Biochemist: What surface does this minibinder cover on its target, a cytochrome oxidase assembly subunit from Rhabditida?

The target sequence is: MVQSSTLVKVAAGVFVMGSTGLYLAQKSVQWKVRALPHYNESLKIVMEHPKALEAIGAPISIGSVELSDRLHNYVDKTTSRLRIPVTGVVDCGFMDVLAVRENDKTAFETAKVRLFLNDGVYTIYDTGRWSETETTEE

The 90-residue starting design is: SEEERRALRRFAEYLARIYEERMRRMLEEKGPLLAEDMEEFREYLRRKAEGEEEEEEEEFYYLIRGYLVIEFIGLAINFIALLVLAAALA

Structural biologist: It covers a long, largely hydrophobic target helix, from about Ser4 to Lys32, and a more polar loop around Ser68 and Arg70. The binder's second helix runs along the target helix, while its first reaches the loop and the target's Phe15. All structures and binding effects here are predictions, not experimental findings.

Biochemist: What happens in the trial of Val84 to Tyr, late in the binder's second helix?

Structural biologist: It ranks worse than the start. Valine rests against the target's Leu7 and Ala11, whereas tyrosine keeps only Leu7, suggesting that the ring fits this spot poorly.

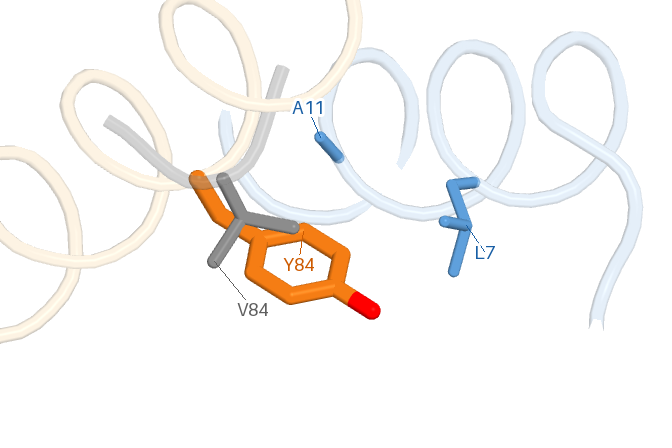
Val84 to Tyr, with the old side chain gray, the new one orange, and target residues Leu7 and Ala11 blue. The close-ups each come from a single predicted structure, whose polar contacts are dashed; the description keeps to bonds found in a majority of the models.

Biochemist: And Val84 to Trp?

Structural biologist: That is also computed to be unfavorable. Tryptophan reaches the target's Val10 and Ala11 but gives up Leu7. Neither aromatic residue reproduces valine's fit, so a compact side chain probably suits this position. Valine stays.

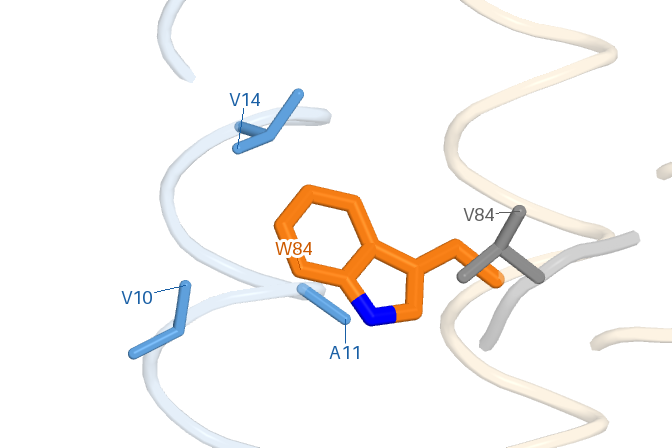
Val84 to Trp beside target Val10, Ala11 and Val14, with the old binder overlaid on the new pose.

Biochemist: What about Gly74 to Phe with Leu89 to Val, both in the second helix?

Structural biologist: The ranking hardly moves, and neither is kept. Phenylalanine spreads over the target's Gly18, Gly21 and Leu22, where glycine only grazes Leu22, but the shorter valine nearly loses target Val8. A gain and a loss may cancel.

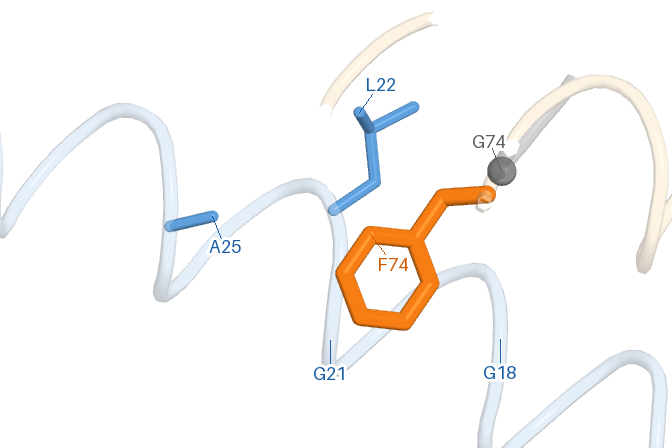
Gly74 to Phe beside target Gly18, Gly21, Leu22 and Ala25.

Biochemist: In the same helix, how does Leu63 to Ile fare with Leu89 to Trp?

Structural biologist: The pair is predicted to be tolerated, without a gain, so it is set aside. Leu63 lies against the target's Val29 and Lys32, while isoleucine merely brushes Lys32. Tryptophan preserves the contact with target Val8.

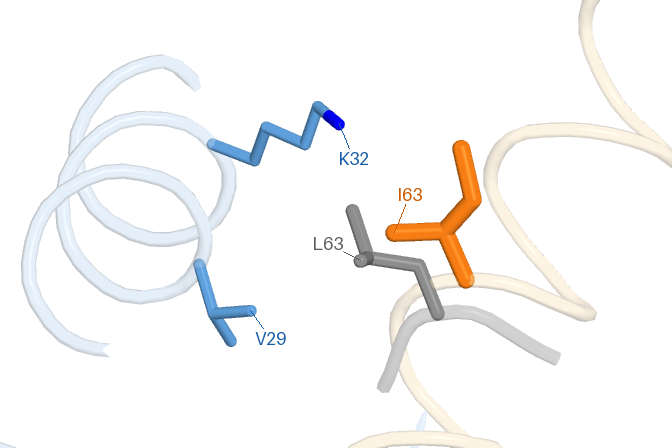
Leu63 to Ile near target Val29 and Lys32.

Biochemist: And Glu71 to Asp with Ile77 to Leu, midway along that helix?

Structural biologist: The modelled interaction gets weaker. Either acid only skims the target's Leu22, and position 77 loses a marginal contact with target Val14. These small differences don't readily explain the result.

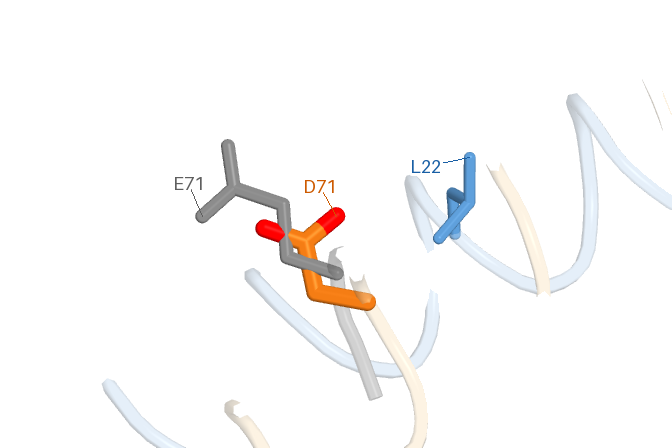
Glu71 to Asp near target Leu22.

Biochemist: What comes of Asp37 to Leu in the first helix, with Leu82 to Ile in the second?

Structural biologist: This trial ranks worse. Leucine cannot replace aspartate's salt bridge to the target's Arg70, while isoleucine still meets target Phe15. The lost charge pair is the likelier cause, though the mutations aren't tested separately.

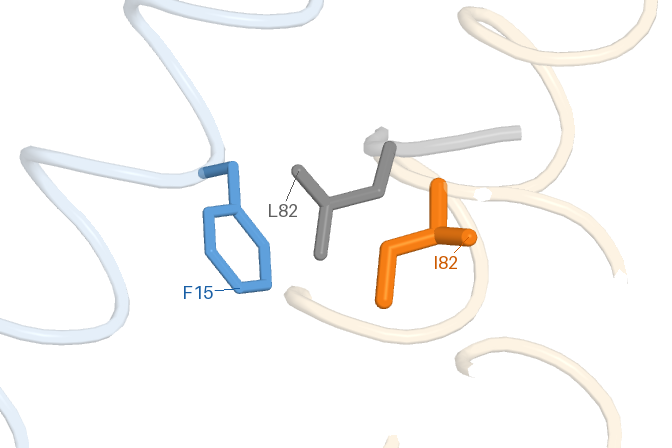
Leu82 to Ile beside target Phe15.

Biochemist: How about Glu57 to Tyr, early in the second helix?

Structural biologist: It is computed to be neutral. Glutamate sits near the target's similarly charged Asp104, whereas uncharged tyrosine touches both Asp104 and Lys77. Relieving that apparent repulsion brings no benefit, so glutamate remains.

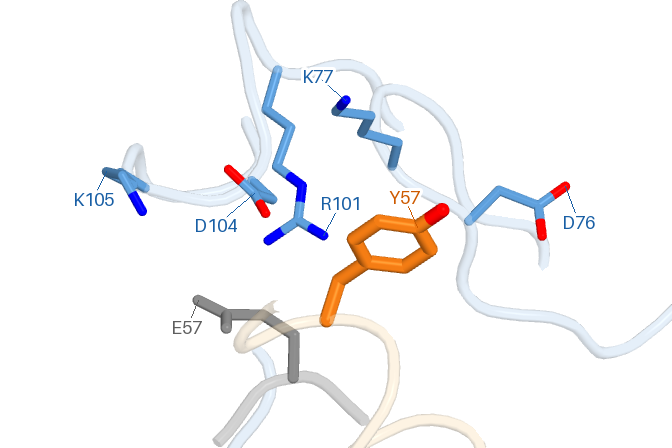
Glu57 to Tyr among target Asp76, Lys77, Arg101, Asp104 and Lys105.

Biochemist: What does Leu89 to Pro do at the binder's tip?

Structural biologist: It ranks about the same and isn't adopted. Proline trades the target's Val8 for contact with Ser4, including a backbone hydrogen bond. Proline usually disrupts helices, but presumably costs little this near the chain's end.

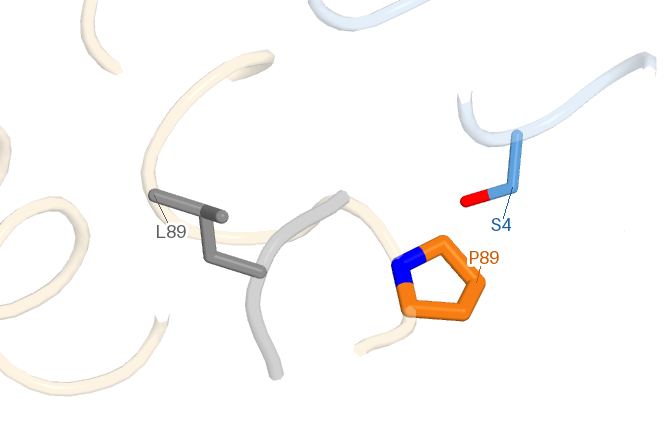
Leu89 to Pro beside target Ser4, with the old binder overlaid on the new pose.

Biochemist: And Leu85 to Ile, a turn earlier?

Structural biologist: The modelled interaction is essentially unchanged. Contact slides from the target's Val8 and Ala11 to Ala11 and Ala12, apparently an even hydrophobic exchange. The starting sequence is still the best design so far.

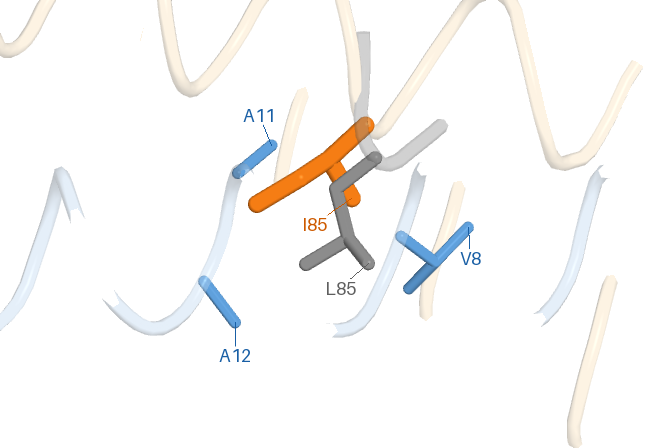
Leu85 to Ile beside target Val8, Ala11 and Ala12.

Biochemist: What about Phe60 to Tyr with Ile64 to Met, in the second helix?

Structural biologist: Together they are predicted to be advantageous, giving a new best design so far. Tyrosine retains phenylalanine's contacts with the target's Lys32, Leu36 and Val75, adds Phe108, and hydrogen-bonds to Ser80. Flexible methionine reaches target Asn73 and Val75, where isoleucine meets Leu67. The added hydroxyl and the rearranged packing could each help, but neither can take sole credit. Both mutations carry forward.

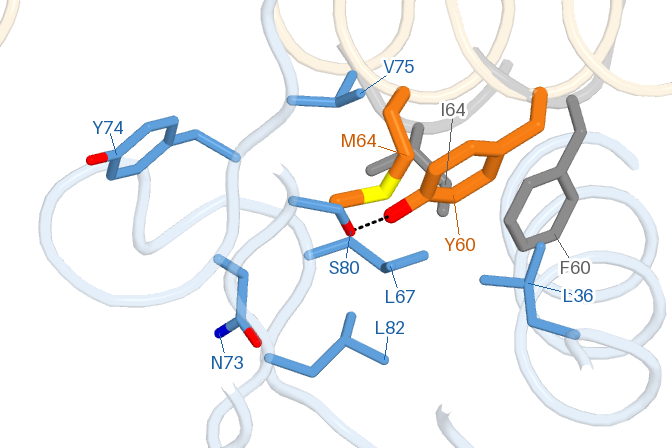
Phe60 to Tyr and Ile64 to Met near target Leu36, Leu67, Asn73, Val75 and Ser80, with the old binder overlaid on the new pose.

Biochemist: On that background, what does Leu33 to Glu do in the first helix?

Structural biologist: It ranks level with the best design so far, so leucine stays. Either side chain leans on the target's Arg70. A salt bridge appears between binder Glu36 and that arginine, without a net gain.

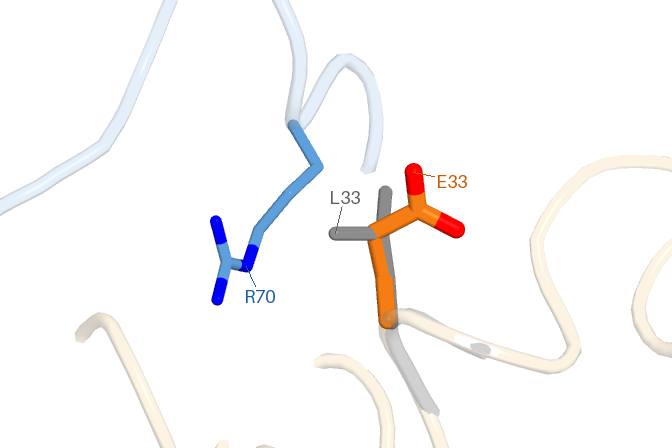
Leu33 to Glu beside target Arg70.

Biochemist: And Glu56 to Asp with Tyr67 to Arg, in the second helix?

Structural biologist: The modelled interaction gets much weaker. The shorter aspartate loses glutamate's salt bridge to the target's Lys32. Tyrosine spans Gln26 on the target helix and Leu67 and Ser68 on its loop, whereas arginine meets only Val29. Either loss could matter, and both mutations are dropped.

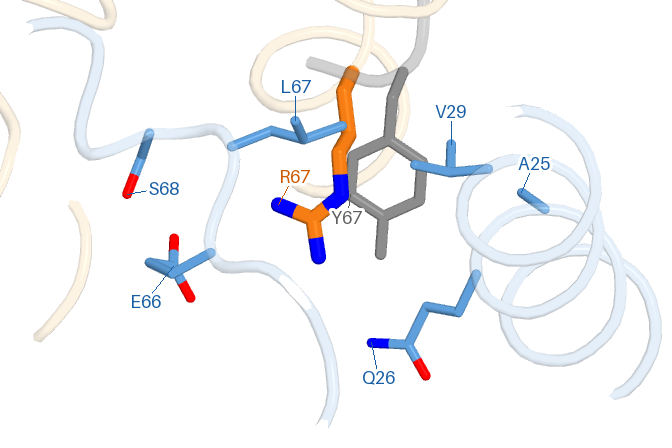
Tyr67 to Arg among target Ala25, Gln26, Val29, Glu66, Leu67 and Ser68.

Biochemist: How does Leu63 to Lys fare alone?

Structural biologist: It is predicted to be severely damaging. Leucine lies along the target's Lys32, but lysine finds no lasting partner. Since isoleucine is tolerated here in the earlier pair despite scant contact, the problem may be a positive charge near Lys32 more than lost packing.

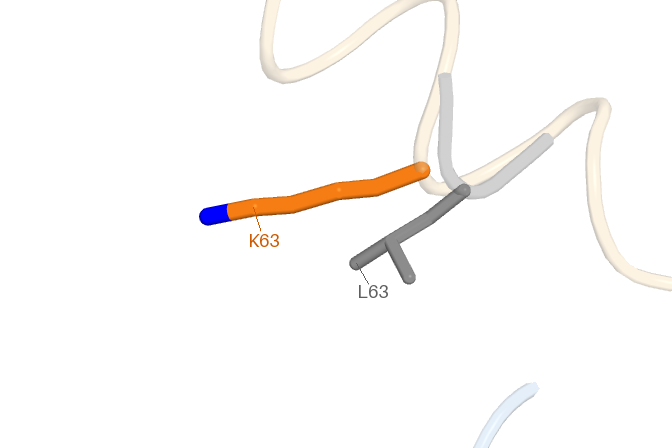
Leu63 to Lys, with the old binder overlaid on the new pose and no target residue close enough to draw.

Biochemist: What about Tyr19 to Arg, in the first helix?

Structural biologist: That ranks far worse. Tyrosine sits against the target's Phe15, while arginine forms a salt bridge with target Glu54 in a shifted pose. The first helix also loses contacts with target Ser68 and Arg70, suggesting that the aromatic pairing helps position the binder.

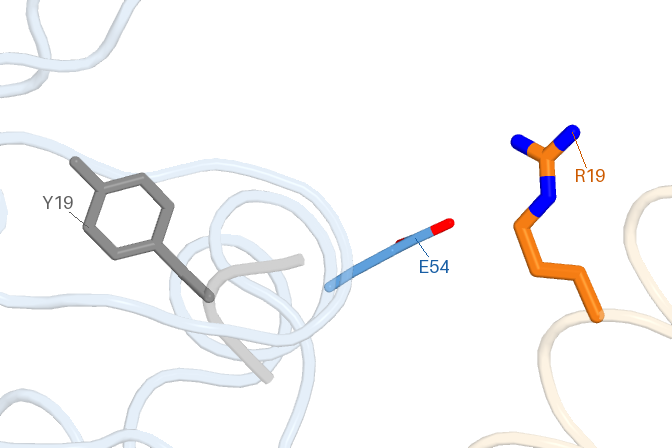
Tyr19 to Arg beside target Glu54, with the old binder overlaid on the new pose.

Biochemist: Back in the second helix, what follows from Leu82 to Ala?

Structural biologist: It is computed to be unfavorable. Alanine no longer reaches the target's Phe15, and binder Asn78 loses touch with target Gly18. Covering the phenylalanine ring seems to require a larger hydrophobic side chain.

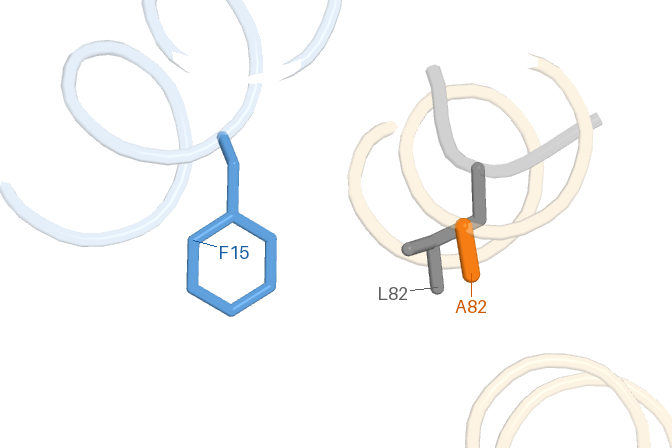
Leu82 to Ala near target Phe15.

Biochemist: And Asn78 to Gln, a turn away?

Structural biologist: The design ranks worse, so asparagine stays. Glutamine keeps the contacts with the target's Phe15 and Gly18 and the hydrogen bond to Ser19, even adding one to Phe15's backbone. Binder Glu59 loses its salt bridge to target Lys32, but the local contacts don't explain the decline.

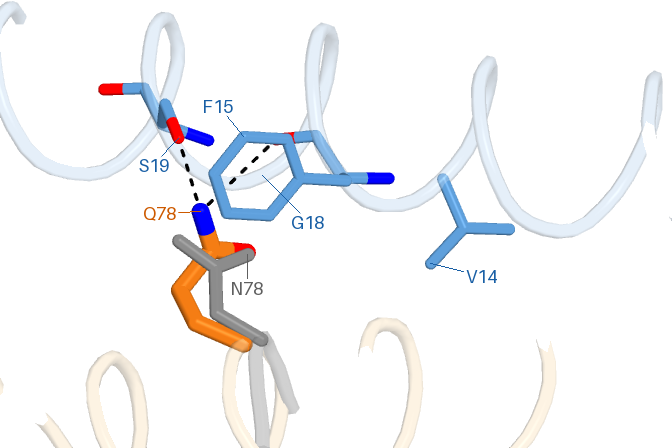
Asn78 to Gln beside target Val14, Phe15, Gly18 and Ser19.

Biochemist: What happens with Lys30 to Tyr, in the first helix?

Structural biologist: The modelled interaction gets stronger, making this the best design so far. Tyrosine keeps lysine's hydrogen bond to the backbone of target Ser68 and also lies across Asp69, Arg70 and Leu71. Its broad ring probably complements the loop better. Elsewhere, binder Arg22 gains a hydrogen bond to target Ser68, and binder Arg65 a salt bridge to target Asp76.

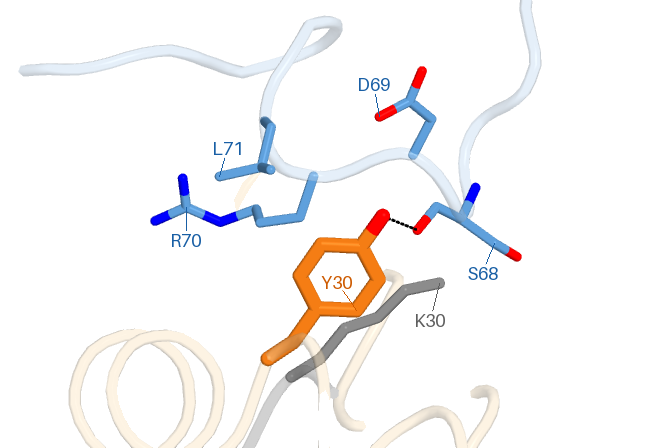
Lys30 to Tyr beside target Ser68, Asp69, Arg70 and Leu71.

Biochemist: With Tyr30 in place, what about Ala88 to Val, near the binder's tip?

Structural biologist: It is predicted to be tolerated but no better, so alanine stays. Alanine touches the target's Leu7 and makes a backbone hydrogen bond to Ser4, while valine contacts Ser4, Leu7 and Val8. Binder Leu85 and Leu89 lose target Ala11 and Val8 respectively, so packing seems merely redistributed.

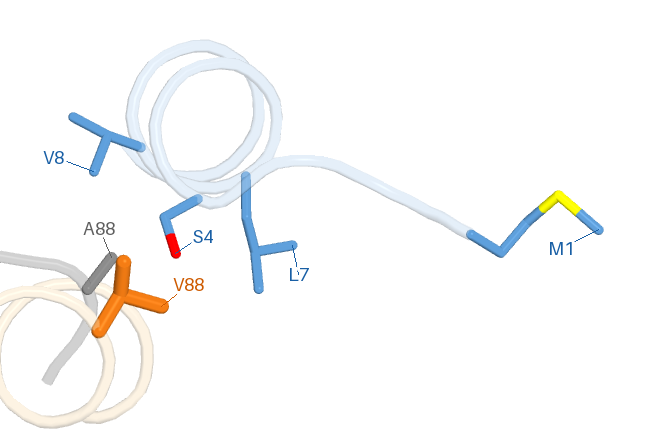
Ala88 to Val beside target Met1, Ser4, Leu7 and Val8.

Biochemist: Which design is best overall?

Structural biologist: The one carrying Lys30 to Tyr, Phe60 to Tyr and Ile64 to Met. It ranks far better than the start, and its interface is predicted with confidence.

Its sequence is: SEEERRALRRFAEYLARIYEERMRRMLEEYGPLLAEDMEEFREYLRRKAEGEEEEEEEEYYYLMRGYLVIEFIGLAINFIALLVLAAALA

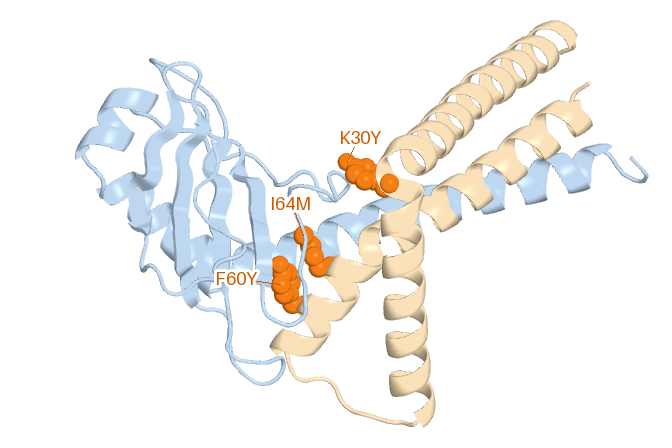
The final complex, with the target pale blue, the binder pale orange, and side chains that differ from the start as orange spheres.

Biochemist: So what does this target want from a binder?

Structural biologist: Along the target helix, the predictions favor well-sized hydrophobic side chains: compact Val84 against the target's Leu7 and Ala11, and Tyr19 and Leu82 around its Phe15. The binder's short, polar Asn78 supplies a hydrogen bond to target Ser19, and position 63 does best staying nonpolar. Toward the target's loops, they favor tyrosines at binder positions 30 and 60, which combine packing with hydrogen bonds, with Met64 accompanying Tyr60. Paired mutations also suggest keeping the binder's Tyr67, and its Asp37 and Glu56 for the target's Arg70 and Lys32.

They argue against large aromatics at binder position 84, positive charge at 19 or 63, trimming 82 to alanine and lengthening 78 to glutamine. Positions 85, 88 and 89 accept the substitutions tried, but the designs carrying them show no predicted gain.